The target is an adrenodoxin family ferredoxin from Riesia.

Target sequence: MKSFKIFLKKREIFFDRKFHRNILEVLQNNQIPIGYQCQLGFCGLCKVYLKKGDISYFYRPIALLKSKEILTCICRPVNNIVIEIC

Starting binder: GKSFEEMSPDELFKYMKAIAERLEEMIESGEISEYFSREKKERIVRFAAKEMRRLIRRKGDEETEKLKERFVKIFRKILANN

Structure prediction before any mutation:
């Protein structure tokens, strides 16, 4: 499946590998406010909580992450996911 | 999450120290060479160097200078592989 739903508190949006490189990009394209600075997995500003579903990292996060935190700038969903912006 | 500007000097020091350890592990495992383009390696180095400079201005003590020297070695290794 090349398209996945991303569920947020009041929204659902689509991730499609043809149009989006990572979760950060799809959030930005849908005008969802999310912080970022480095986009390298270093600073941690783009992190969200992953409540359900799974993601795949392009490489191991450099930033320090707590349980259930994911870095949206270096990952993509591998199924439908539920996230919560911090 | 806090931005680096929002972290106290002690928080930023602990964060950057953990980052150095993480980068050293990723260099040893070959992950940096395998997954990072030259452009991405240069961006990581620039970003980390900038934040270490800010940290030294805020917490200019001996342990922070040692961490800076640790990062210089890391940067050389990151940029040498390619």
């Amino acid at each position: 499946m090349k398209s996945f739903k991303i569920f947020l508190k009041k929204r659902e949006i689509f991730f499609d590998r043809k149009f989006h490189r990572n979760i950060l990009e799809v959030l930005q394209n849908n005008q969802i406010p999310i912080g970022y600075q480095c986009q390298l997995g270093f600073c941690g500003l783009c992190k969200v909580y992953l409540k359900k579903g799974d993601i795949s990292y392009f490489y191991r996060p450099i930033a320090l992450l707590k349980s259930k935190e994911i870095l949206t700038c270096i990952c993509r969903p591998v199924n439908n996911i539920v996230i919560e912006i911090c | 999450g806090k931005s680096f500007e929002e972290m106290s000097p002690d928080e930023l020091f602990k964060y950057m120290k953990a980052i150095a350890e993480r980068l050293e592990e990723m260099i040893e495992s070959g992950e940096i060479s395998e997954y990072f383009s030259r452009e991405k390696k240069e961006r990581i180095v620039r970003f980390a160097a900038k934040e270490m400079r800010r940290l030294i201005r805020r917490k200019g003590d001996e342990e922070t200078e040692k961490l800076k020297e640790r990062f210089v070695k890391i940067f050389r290794k990151i940029l040498a592989n390619n």

All structures and binding outcomes here are computer predictions, not measurements.

What happens to affinity when E42R and A48L enter the binder? Predicted affinity falls, and the model finds no reliable pose. Both sit in helix 3, where E42 has no steady target contact and A48 rests against target F42. Leucine may crowd that ring, but the pair leaves the cause open.

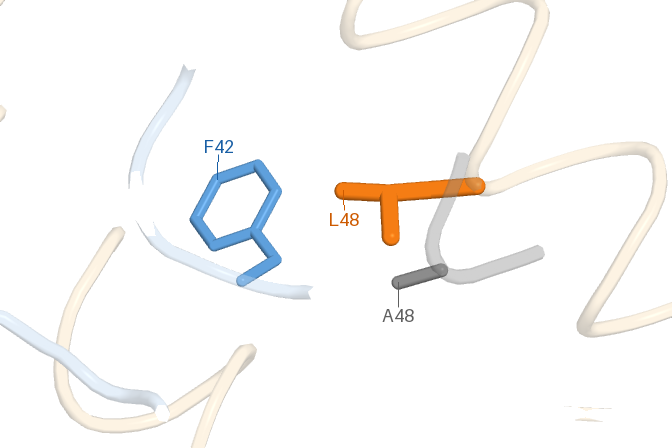
A48L beside target F42, with the old side chain gray, the new one orange and target residues blue. Dashes in these pictures mark polar contacts in a single prediction; the text counts only contacts that most of the models share.

Would R22H with F36Y be worth keeping? No, predicted binding declines, and the pose becomes uncertain. In helix 1, R22 hydrogen-bonds to the backbone of target P61, while the binder's loop residue F36 lies against target Y59 and I62. Histidine shortens the reach and tyrosine adds a polar hydroxyl; either could matter.

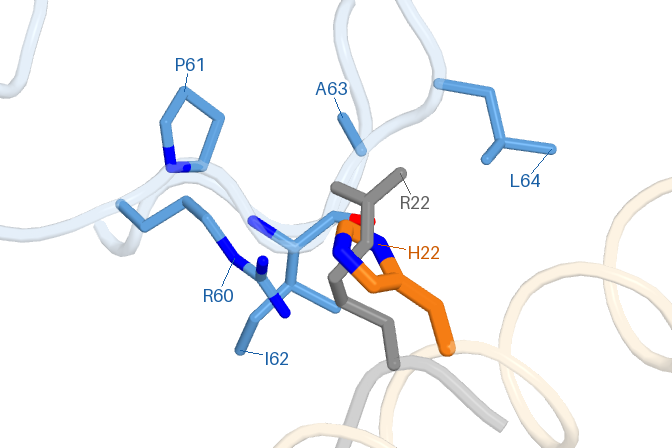
R22H with target residues R60 to L64.

Should we expect F47W and A48V to boost binding? No, expect a decline, with no dependable pose. In helix 3, F47 meets target Q37, C38, F42 and C43, and A48 also meets F42. Enlarging both neighbours may overfill this patch.

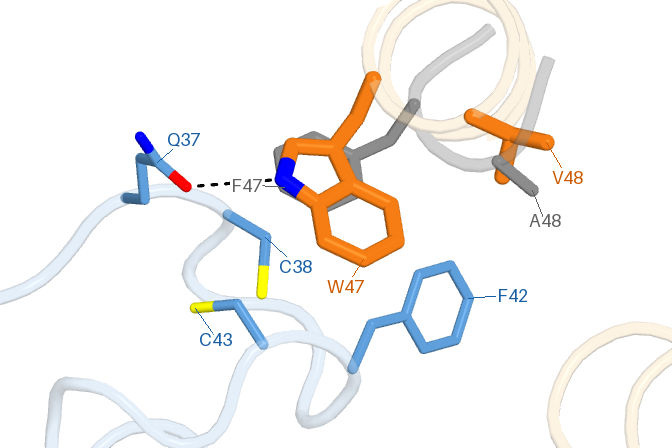
F47W and A48V with target Q37, C38, F42 and C43.

Good or bad for binding: I19M with R43D? Very bad, the model predicts, and it cannot settle on a pose. I19 in helix 1 touches target F42 and I62. R43 in helix 3 hydrogen-bonds to the backbone of target C38 and leans on L40. Short, negative aspartate is unlikely to do that job, though methionine may share the blame.

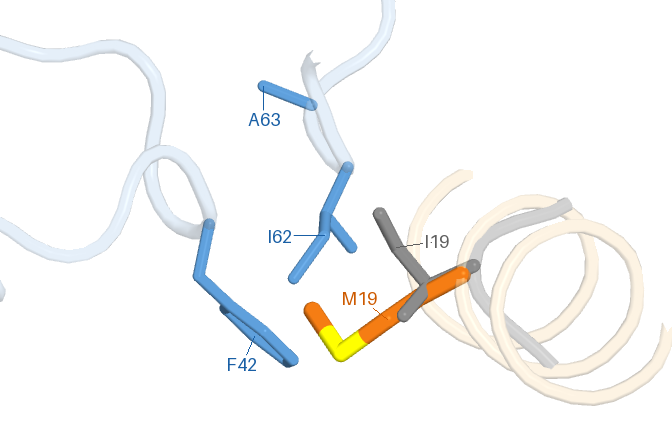
I19M, laid onto the earlier design's pose, with target F42, I62 and A63.

What's the verdict on I44L? Strongly favourable: predicted binding improves greatly, making this the best design so far. This helix 3 residue keeps target I62 and trades L40 for F42. Leucine branches farther from the backbone, which may fit better between those hydrophobic groups. The gain comes despite losses elsewhere, including the hydrogen bond from binder Y15 to the target F42 backbone.

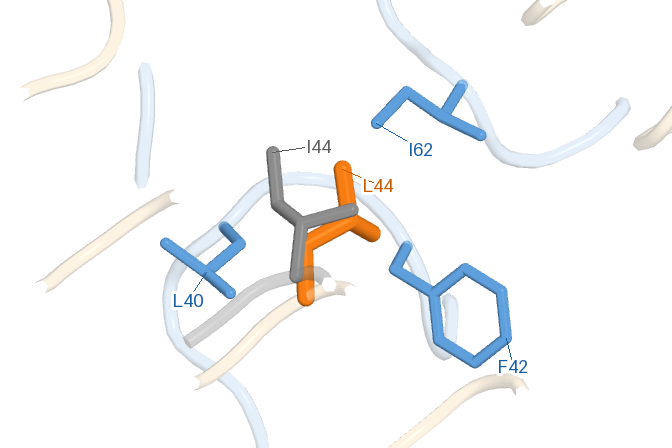
I44L with target L40, F42 and I62.

With R43W, would the binder hold on more firmly? No, far less firmly in the prediction, which offers no trustworthy pose. Tryptophan could cover target L40, but its rigid ring probably cannot reproduce arginine's hydrogen bond to the C38 backbone. Together with the aspartate variant, this suggests a need for a long, flexible donor.

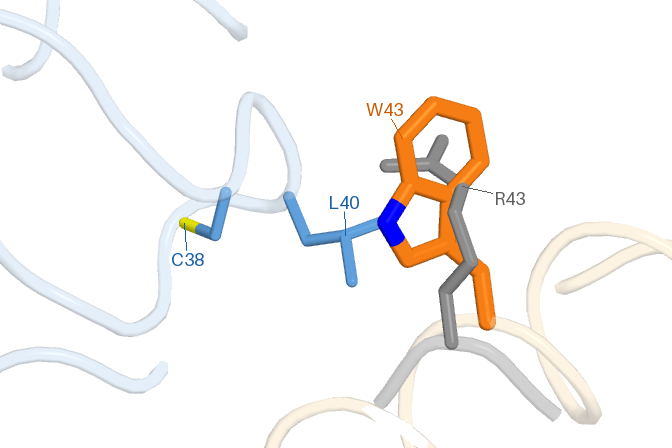
R43W with target C38 and L40.

How does affinity respond to A18G and E51H? The computed affinity drops. Without its methyl group, position 18 in helix 1 only grazes target L64. In helix 3, E51 lies against target F42, whereas histidine merely brushes Q37. Binder Y15 also moves its hydrogen bond from the target L64 backbone to that of F42. Neither change can be singled out.

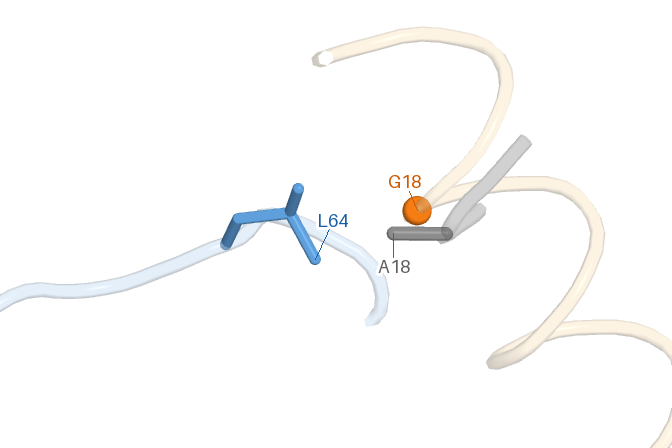
A18G beside target L64.

If L23A were adopted, would it be worth keeping? No, predicted binding declines sharply and the pose is left in doubt. L23 reaches from helix 1 to target I62. Alanine probably leaves a gap beside that hydrophobic side chain, and may also loosen the binder's own core.

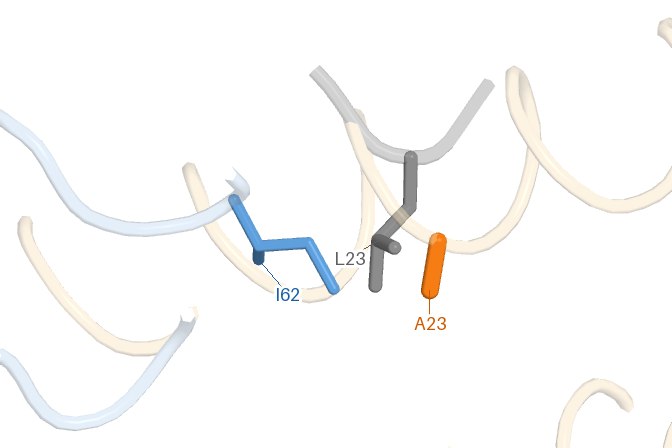
L23A beside target I62.

Is a boost to be expected from Y35H and M52V? Yes, one is predicted, and both join the best design so far. In helix 2, histidine sits against target Y59 as tyrosine does, offering a smaller ring. Position 52 in helix 3 has no steady target contact either way. The contacts don't explain the gain.

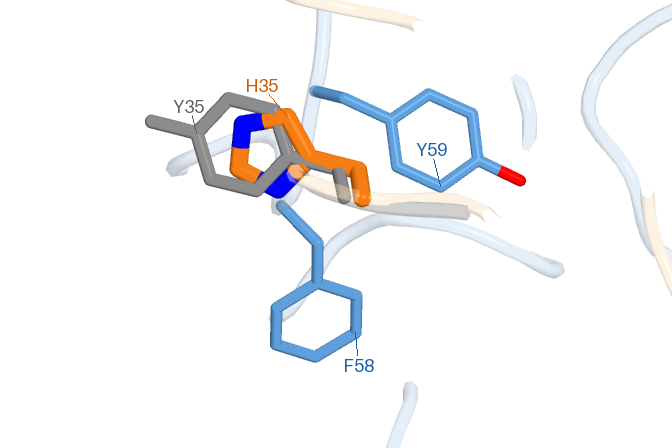
Y35H with target F58 and Y59.

Is F47Q good or bad for binding? Bad, by the model's estimate. Glutamine still touches target C38 and F42, and turns the contact with Q37 into a hydrogen bond. That bond apparently cannot make up for losing phenylalanine's broad, nonpolar face.

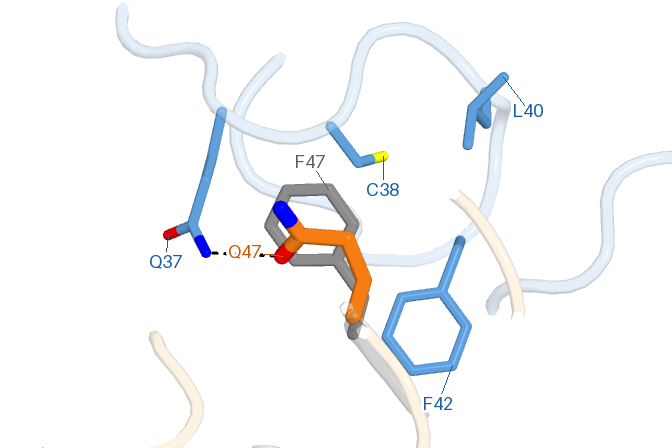
F47Q with target Q37, C38, L40 and F42.

What's the verdict on A48L alone? Very unfavourable, with much weaker predicted binding. Leucine still meets target F42, but binder E51 loses contact with that ring, and binder Y15 shifts its hydrogen bond from the target L64 backbone to F42's. The extra bulk seems to disturb a close fit, which could also account for the first round.

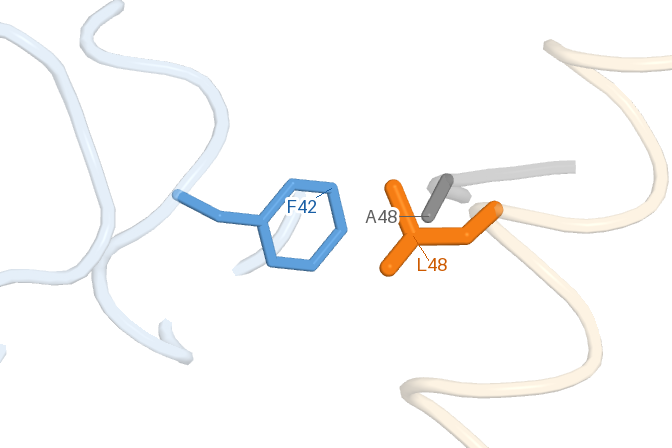
A48L beside target F42.

Would F47K give a firmer hold? No, the modelled hold is far weaker. Lysine keeps target C38 and F42 but loses Q37. It probably brings a charge into a sheltered spot, without the hydrogen bond that glutamine offers in compensation.

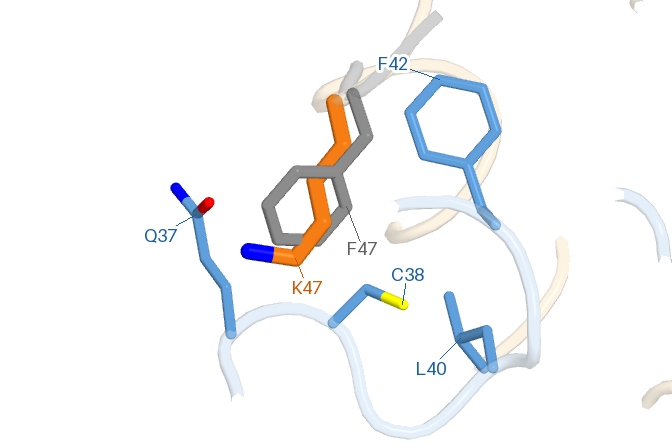
F47K with target Q37, C38, L40 and F42.

What happens to affinity with F4N and A18G? Predicted affinity rises, and both are carried into the best design so far. In the binder's opening loop, F4 touches target F42 and C43, while asparagine makes no steady contact. G18 again only skims target L64. Reduced contact doesn't explain a gain, and since A18G also appears in a losing pair, its own effect is unclear.

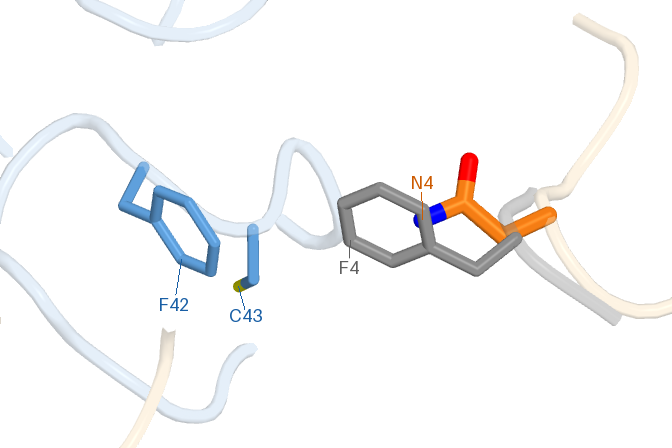
F4N with target F42 and C43.

Would A48R be worth adopting? No, computed binding declines. Arginine gains a hydrogen bond to the target F42 backbone, but other contacts shuffle: binder I19 loses target I62, binder F36 trades target L40 for I62, and binder F47 trades target Q37 for C43. As with leucine, a larger side chain appears to unsettle its surroundings.

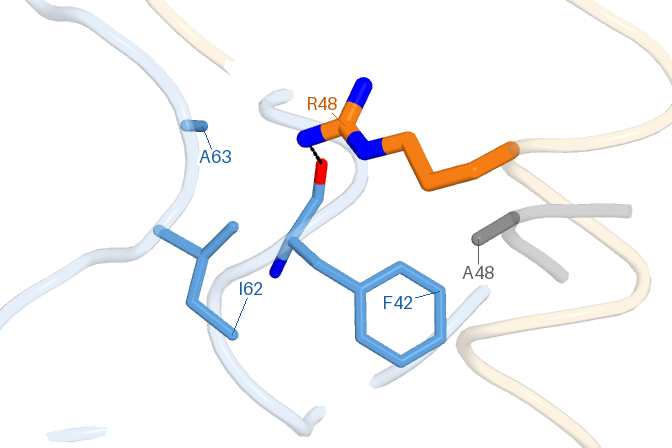
A48R with target F42, I62 and A63.

Should we expect N4F and I19M to strengthen binding? No, expect a steep decline. The restored F4 again meets target F42 and C43. Methionine at 19 keeps target L64 but gives up I62 and A63 for F42. Isoleucine's compact shape may suit that stretch better, although the two changes cannot be separated.

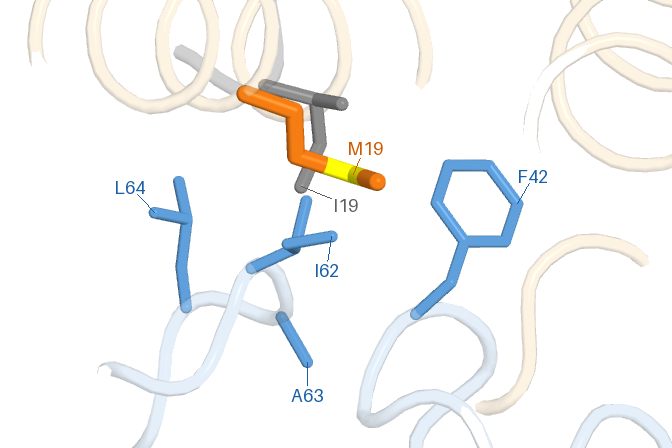
I19M with target F42, I62, A63 and L64.

Good or bad: I19L with R22P? Very bad for predicted binding, and no convincing pose emerges. I19 covers target I62 to L64, while R22 touches R60 and I62 and bonds to the P61 backbone. Proline cannot donate that bond and tends to break helices, so it may disrupt helix 1. Leucine's share is unknown.

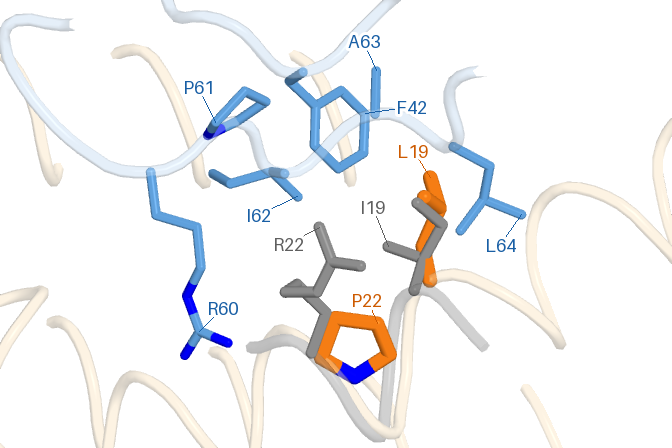
I19L and R22P with target F42 and R60 to L64.

And the verdict on R22L? Strongly unfavourable: predicted binding is much weaker. Leucine removes a positive charge near the positive target R60 and still touches I62. However, it loses the R60 contact and the hydrogen bond to the P61 backbone, which seem to outweigh any relief from repulsion.

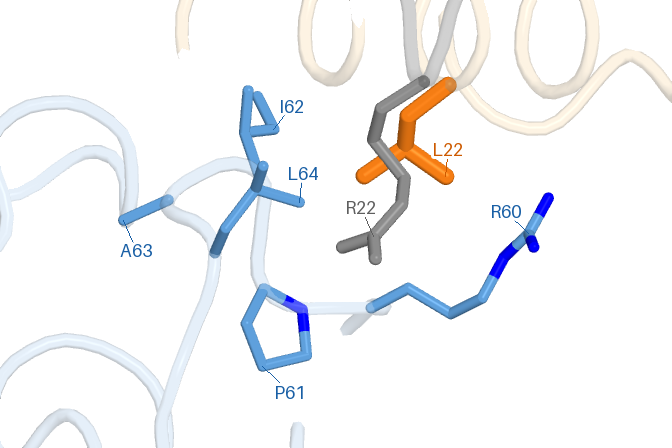
R22L with target residues R60 to L64.

With R22N, would the binder grip more firmly? No, it is predicted to grip about as firmly as before, and R22 stays. Asparagine hydrogen-bonds to the backbone of target I62 instead of P61. Binder E31 gains packing against target R60, and binder I19 loses target L64. Set beside leucine, this suggests that a well-placed backbone hydrogen bond matters more here than charge.

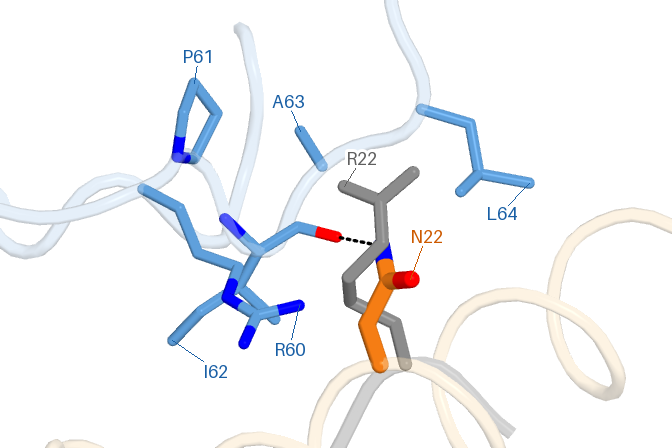
R22N with target residues R60 to L64.

The best design overall carries F4N, A18G, Y35H, I44L and M52V. It is predicted to bind far better than the starting binder, with a confidently modelled interface.

Final binder: GKSNEEMSPDELFKYMKGIAERLEEMIESGEISEHFSREKKERLVRFAAKEVRRLIRRKGDEETEKLKERFVKIFRKILANN

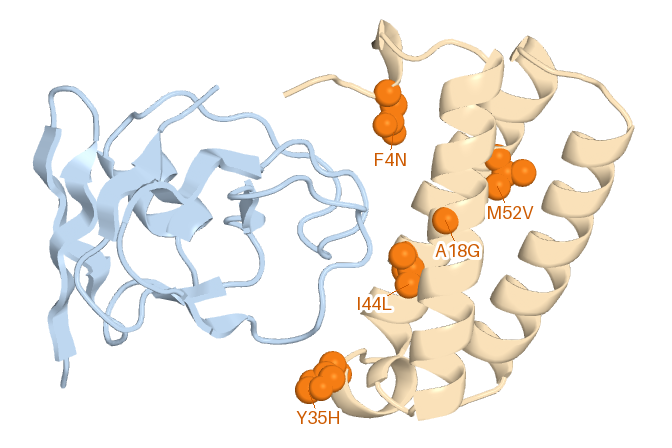
The final complex, with the target pale blue, the binder pale orange and side chains that differ from the start as orange spheres.

So what does this target want from a binder? The predictions favour closely fitted hydrophobic cover for two target loops, Q37 to F42 and Y59 to L64. On the binder, that means leucine at 44 spanning target F42 and I62, leucine at 23 against I62, phenylalanine at 47 and a small alanine at 48. Isoleucine at 19 is the safer choice, though it is only ever replaced alongside another change.

They also favour hydrogen bonds to the target backbone, from arginine at binder position 43 and arginine or asparagine at 22. Binder Y15 adds another, E25 and E31 form salt bridges with target R60, and H35 and F36 cover target Y59, but none of these is tested alone.

The predictions argue against bulk at binder position 48, polar or charged groups at 47, shrinking 23, tryptophan at 43 and a purely nonpolar side chain at 22. At 47 and 48, a new hydrogen bond does not appear to repay a poorer fit.